Fitting a minibinder into the sheet of adenosylmethionine decarboxylase

A strand that joins another protein's sheet has two chemical problems to solve. Its backbone must find hydrogen-bond partners, and its side chains, pointing alternately to opposite faces, must suit two different surroundings. That is the problem at this site on adenosylmethionine decarboxylase from Hyphomicrobiales. All structures and outcomes here are computed, with no measurement of affinity behind them.

Here is the target: MNNARFLTDSRRIIKALRQASKDAHANLLAVHHHIFTPDGGVTAFALLAESHISIHTWPESSYAALDIFMCGACDPLACLPALTSALLPSRLVITRVMRGIASCEALALASD

And here is the starting binder, 63 residues long: SKEEIEKEIEKMVEEIIEQQEKGLGEPLPPKIKKRVKEDLRFYLRLAYALGGDIQILNIIIVN

Predicted complex (target, then binder):
């Protein structure tokens, strides 16, 4: 409940995307965002040299969805500390999908 | 083939959603579920098109 205000905080979200890119040792090229009326939901997109990070927030439902798409040797898990520090989730579910594997893998819910 | 890839993508998307809802202990709101599925399809199609070692980390957050 107290953390829902971060879902409308586009500056905090963008700062987190920049830090997450740095933590993953990716070359950040651009960050774009849009703020939706009337609820203030944010869509943000970080373009990296061979990767990207997207986030969508629904403050009216207290949800956010992130996708981290990475090629090669970059580890998308390295992005988590910056993103979780920015959003302070009460609950989260992480699903890891690897190209070249016939089935998807999901990670259990981490405690906040 | 392209048809086999699309079938595999849809299977993966449904499995991912099922696991997300299990992990959350509740269904995703319909509007959010629709957006998450559309994005997963897009990113999975992109992963197949590019080839190589691609990782996608999908994260659902509840505040």
């Amino acid at each position: 409940m107290n953390n829902a205000r971060f879902l409308t905080d586009s500056r905090r979200i963008i700062k987190a995307l920049r830090q997450a890119s740095k933590d993953a040792h990716a070359n950040l090229l651009a960050v774009h965002h849009h703020i939706f009326t009337p609820d203030g939901g944010v869509t943000a997109f970080a373009l990296l040299a061979e990767s990207h990070i997207s986030i969508h927030t629904w403050p009216e439902s207290s949800y956010a969805a992130l996708d981290i798409f990475m090629c090669g040797a970059c580890d998308p898990l390295a992005c988590l500390p910056a993103l979780t520090s920015a959003l302070l989730p009460s609950r989260l579910v992480i699903t890891r999908v690897m190209r070249g594997i016939a089935s998807c893998e999901a990670l259990a819910l981490a405690s906040d | 083939s392209k048809e086999e890839i699309e079938k595999e993508i849809e299977k993966m998307v449904e499995e991912i959603i099922e696991q997300q809802e299990k992990g959350l202990g509740e269904p995703l709101p319909p509007k959010i579920k629709k957006r998450v599925k559309e994005d997963l399809r897009f990113y999975l199609r992109l992963a197949y098109a590019l080839g190589g070692d691609i990782q996608i980390l999908n994260i659902i957050i509840v505040n």

The binder's C-terminal strand lies between two target strands, pairing with Ala64 to Met70 on one side and Arg91 to Val97 on the other. Its two helices cover one face of that sheet. At each step, a script swaps one or two binder residues in the best design so far, the incumbent, and we compare the result with it.

We begin with R35A, in the second helix, which is expected to make little difference. Arg35 hydrogen-bonds to the target's His56 and lies against His56 and Trp58, while alanine keeps only the tryptophan contact. The hydrogen bond seems dispensable. The starting design stays.

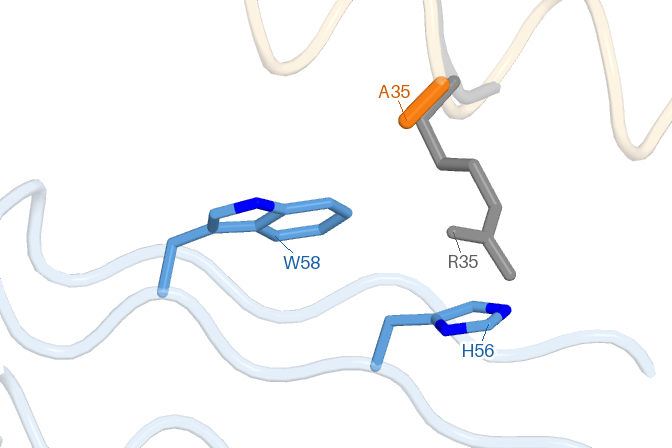
R35A beside target His56 and Trp58, with the old side chain in gray, the new in orange and target residues in blue. The close-ups each come from a single predicted structure, whose polar contacts are dashed; the description keeps to bonds found in a majority of the models.

I54P, in the loop before the strand, is expected to help. Ile54 touches the target's Phe69, Cys71 and Arg99 and makes a backbone hydrogen bond with Arg99. Proline keeps only Phe69, although the binder's Met12, Gln20 and Leu44 gain contacts elsewhere. Its ring restricts the backbone and may hold the loop in a useful shape. This becomes the incumbent.

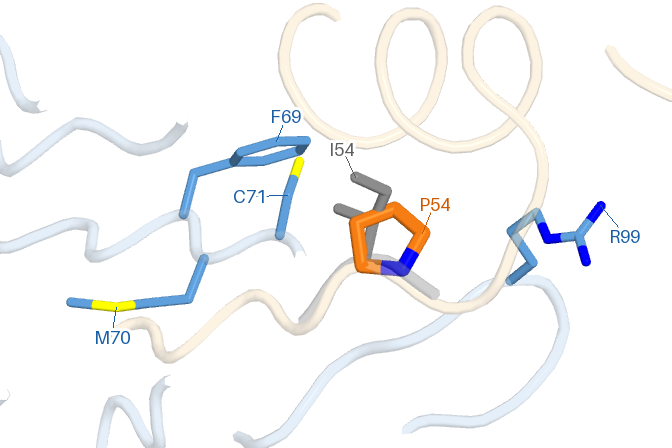
I54P with target Phe69, Met70, Cys71 and Arg99.

Back in the second helix, D39I is expected to hurt. Asp39 sits near the target's Asp67, a pairing of like charges, but also hydrogen-bonds to His56. Isoleucine touches both and can bond to neither. Covering polar groups with hydrocarbon probably costs more than removing the repulsion saves, and we keep aspartate.

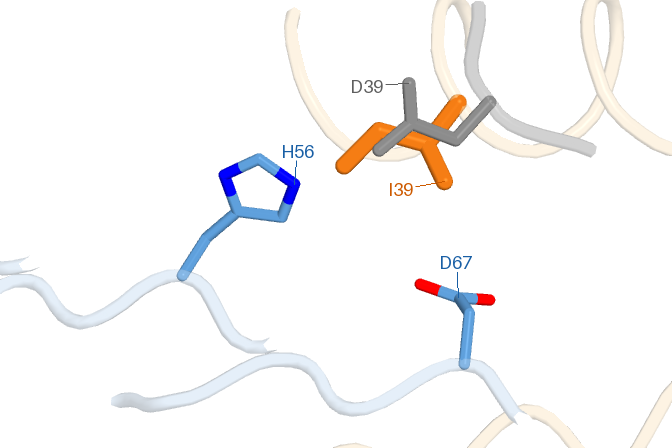
D39I with target His56 and Asp67.

The next step combines E8I and Y48R, one in each helix, with no real change expected. Glu8 and Tyr48 both hydrogen-bond to the backbone of the target's Gly100, and Tyr48 also rests on Arg99. Neither replacement keeps a lasting contact, but the binder's Asp53 picks up Arg99, perhaps compensating. The incumbent stands.

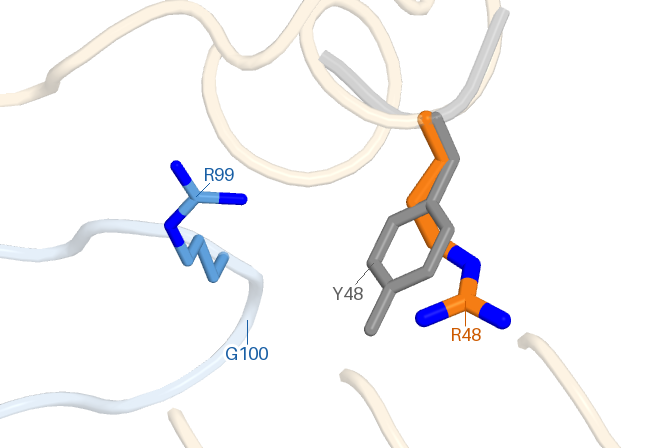
Y48R with target Arg99 and Gly100.

A47Q also leaves the prediction about level. In the second helix, Ala47 only grazes the target's Phe69 and Arg99, whereas glutamine hydrogen-bonds to the backbone of Val97 and, through its own backbone, to Arg99. Nonpolar contacts with target Val97 and Ile101 disappear elsewhere, which may cancel the gain. Alanine stays.

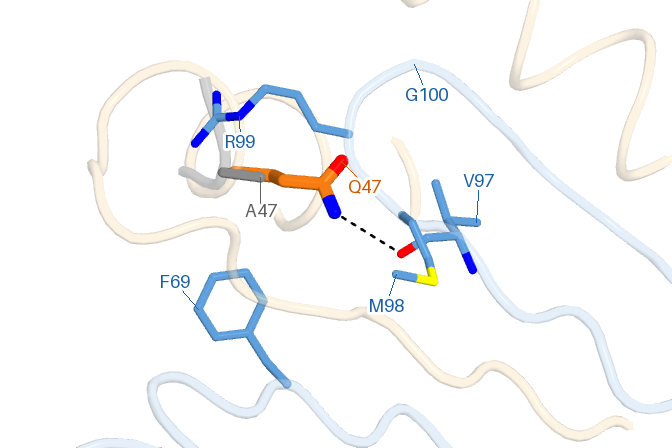
A47Q with target Phe69 and Val97 through Gly100.

Together, Q19R in the first helix and I59R in the strand are expected to hurt badly. Gln19 touches the target's Cys104, and Ile59 nestles against Leu66 and Leu80. The variant has no reliable placement, so we cannot read new contacts. A charge among leucines is the likely trouble, though the pair does not isolate it. Both swaps are dropped.

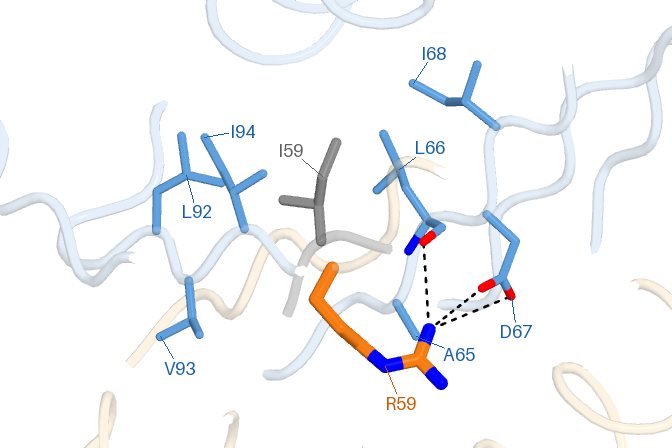
I59R with target Ala65 through Ile68 and Leu92 through Ile94.

One position along the strand, I60Y is expected to hurt severely. Ile60 points to the other face, meeting the target's Tyr63 and Ala65. Tyrosine keeps Tyr63 and the backbone bond to Val93 but loses Ala65, and the binder's Leu28 leaves Tyr63. The ring may be too bulky for the space beneath the helices. Isoleucine remains.

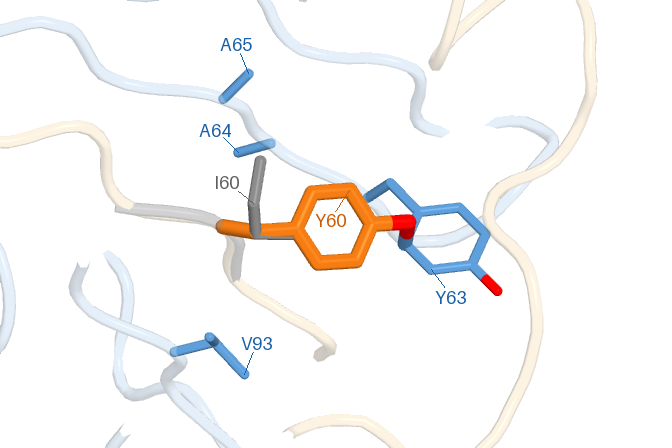
I60Y with target Tyr63, Ala64, Ala65 and Val93.

On that same face, I56V is expected to hurt. Ile56 touches the target's Phe69 and Val97, bridging the two flanking strands. Valine preserves the backbone pairing and the Phe69 contact, but its side chain no longer reaches Val97. A single carbon appears to matter, so we keep Ile56.

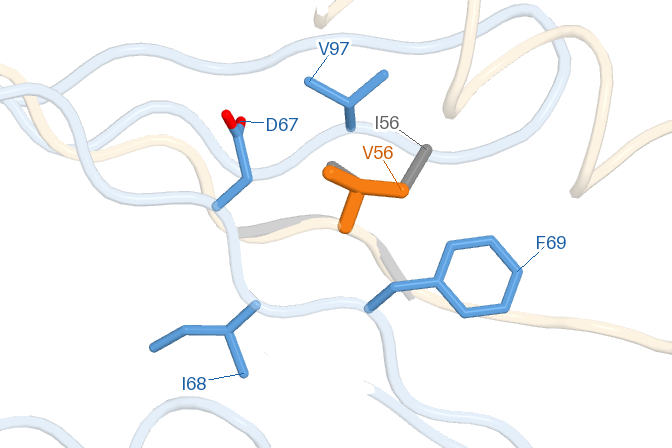
I56V with target Asp67, Ile68, Phe69 and Val97.

For K31V, early in the second helix, the expected effect is negligible. Lys31 only brushes the target's Trp58 and Glu60, and valine just brushes Trp58. There seems to be little to lose at this margin, and the incumbent carries on.

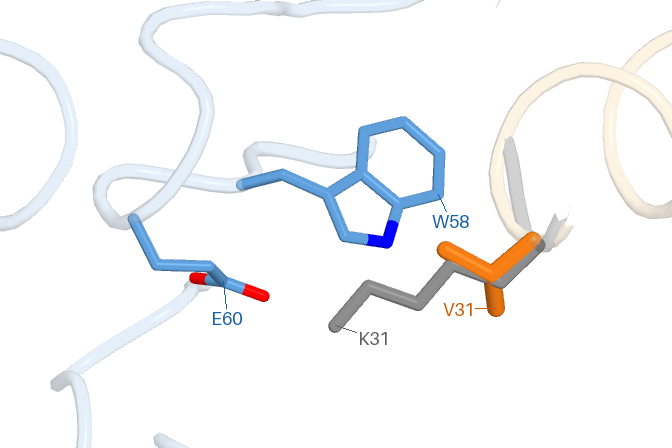
K31V with target Trp58 and Glu60.

Pairing R35E with I59R is expected to hurt greatly. Arg35 lies against the target's His56 and Trp58, and Ile59 against Leu66 and Leu80, but the variant cannot be placed with confidence. Glutamate may contribute, yet I59R is common to both collapses, strengthening the suspicion that this pocket rejects charge. Neither swap is kept.

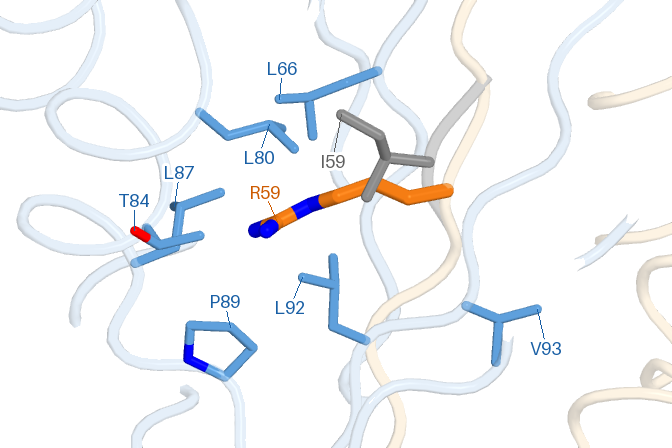
I59R with target Leu66, Leu80, Thr84, Leu87, Pro89, Leu92 and Val93.

L46G with I59V is expected to hurt. In the second helix, glycine gives up the contact Leu46 makes with the target's Phe69, and may also loosen the helix. Val59 keeps Leu66 and trades Leu80 for Leu92 and Ile94. Either loss of bulk could be responsible, and we discard both.

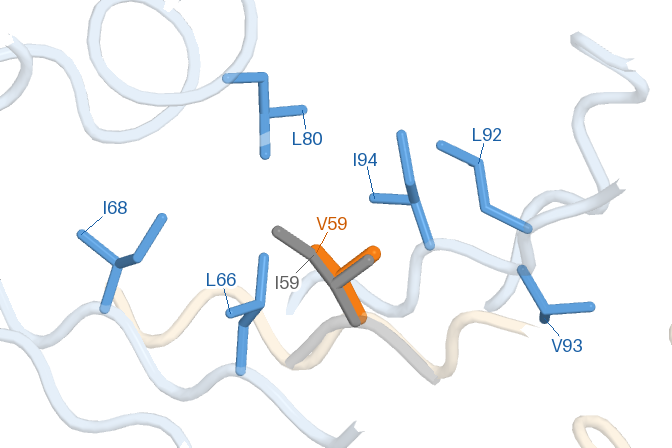
I59V with target Leu66, Ile68, Leu80 and Leu92 through Ile94.

Two strand swaps, L57I and I61Y, are jointly expected to hurt. Ile57 keeps the target's Pro76, Leu77 and Arg96 but loses the side-chain contacts of Leu57 with Ile68, Leu80 and Ile94. Tyr61 retains the neighbors of Ile61, including Leu66 and Leu87, adds Leu83 and Leu92, and hydrogen-bonds to Thr84. The loss at 57 may outweigh these additions, or the tyrosine may crowd its pocket. The incumbent holds.

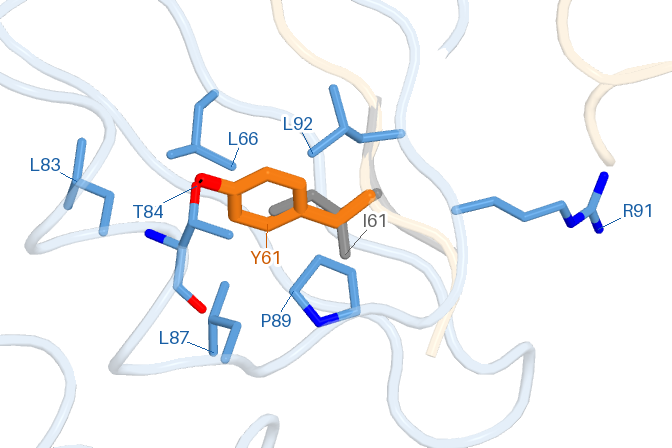
I61Y with target Leu66, Leu83, Thr84, Leu87, Pro89, Arg91 and Leu92.

Q20N and R35Q, one in each helix, are together expected to help. Gln20 rests on the target's Val93, while the shorter asparagine only skims Val93 and Thr95. Gln35 keeps the arginine's contacts with His56 and Trp58, without its charge. Elsewhere, the binder's Gln55 gains a hydrogen bond to target Arg96, but that also happens in poorer variants. The contacts do not explain the benefit, and neither swap can claim it alone. Both enter the incumbent.

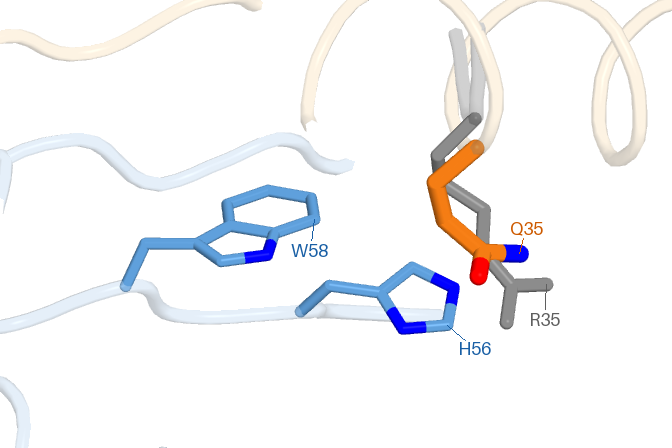
R35Q with target His56 and Trp58.

Y43N, in the second helix, is expected to help. Tyr43 lies across the target's His52, Asp67 and Phe69 and hydrogen-bonds to Ser54. Asparagine keeps Phe69 and hydrogen-bonds to His52 instead. A small amide plausibly suits this largely polar patch better than a ring pressed against an aspartate. We carry it forward.

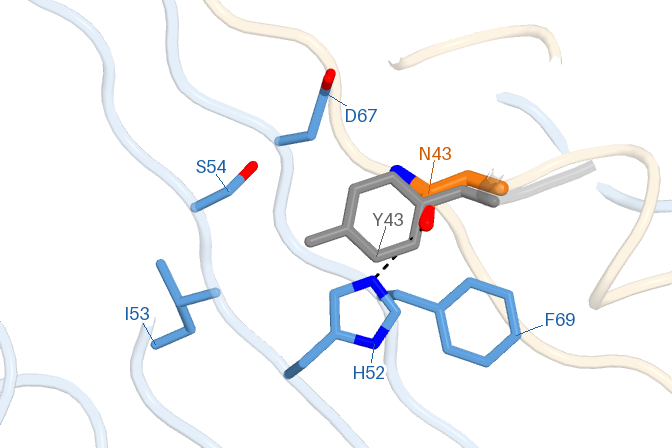
Y43N with target His52, Ile53, Ser54, Asp67 and Phe69.

With Q35S, we expect essentially no change. Serine lets go of the target's His56 and keeps Trp58, much as alanine did, suggesting again that this position need not reach the histidine. Glutamine stays.

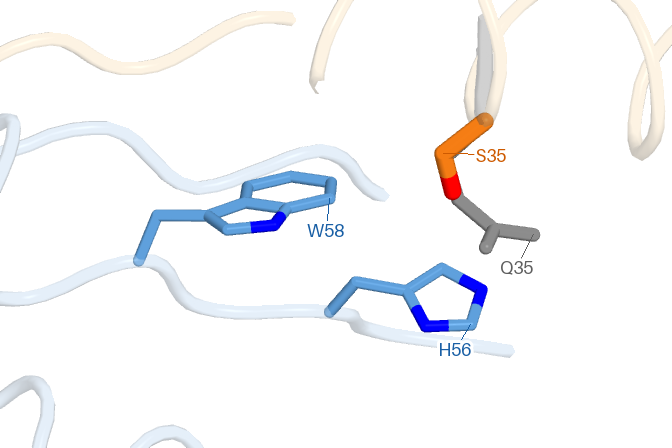
Q35S with target His56 and Trp58.

N43F is expected to hurt a great deal. Phenylalanine spreads over the target's Phe45, His52, Ser54, Asp67 and Phe69, but the asparagine's hydrogen bond is gone, and the binder's Leu46 loses Phe69. Tyrosine at least offered this patch a hydroxyl; phenylalanine seems to bury polar groups without giving them a partner. Asn43 remains.

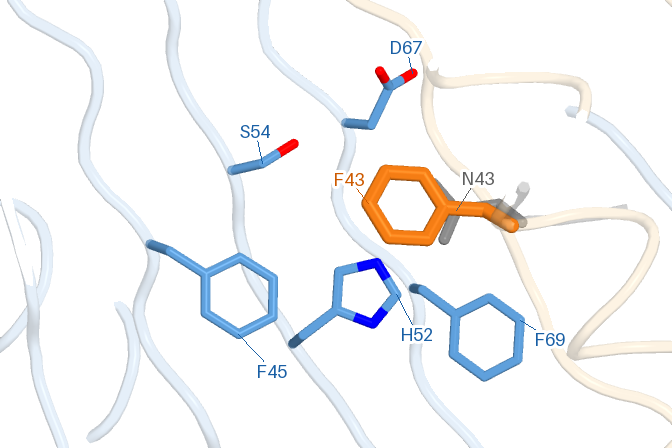
N43F with target Phe45, His52, Ser54, Asp67 and Phe69.

The best design overall therefore carries I54P, Q20N, R35Q and Y43N. It is predicted to be far better than the start, with a confidently modelled interface.

Its sequence is: SKEEIEKEIEKMVEEIIEQNEKGLGEPLPPKIKKQVKEDLRFNLRLAYALGGDPQILNIIIVN

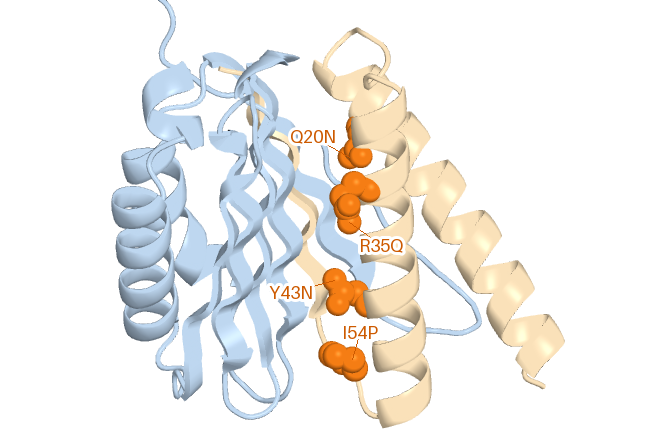
The whole final complex, with the target in pale blue, the binder in pale orange and side chains that differ from the start as orange spheres.

So what does this target want? The predictions favor a strand paired along both edges, with closely fitting aliphatic side chains. Binder Ile56 and Ile60 suit the face beneath the helices, where shortening the former or making the latter aromatic is expected to hurt. On the other face, the evidence comes from paired swaps and supports keeping Leu57, Ile59 and Ile61 against the target's leucine-rich surface, and especially avoiding arginine at 59. Proline is favored at 54, just before the strand.

Over the target's His52, His56 and Asp67, the predictions favor small hydrogen-bonding side chains, the binder's Asp39 and Asn43, and disfavor purely hydrophobic ones, however much surface they touch. Asn20 and Gln35 are favored as a pair, although 35 also tolerates alanine or serine, and 31 and 47 accept the swaps tried. The modelled interface does best with snug hydrocarbon along the strand and polar partners for the polar patch beside it.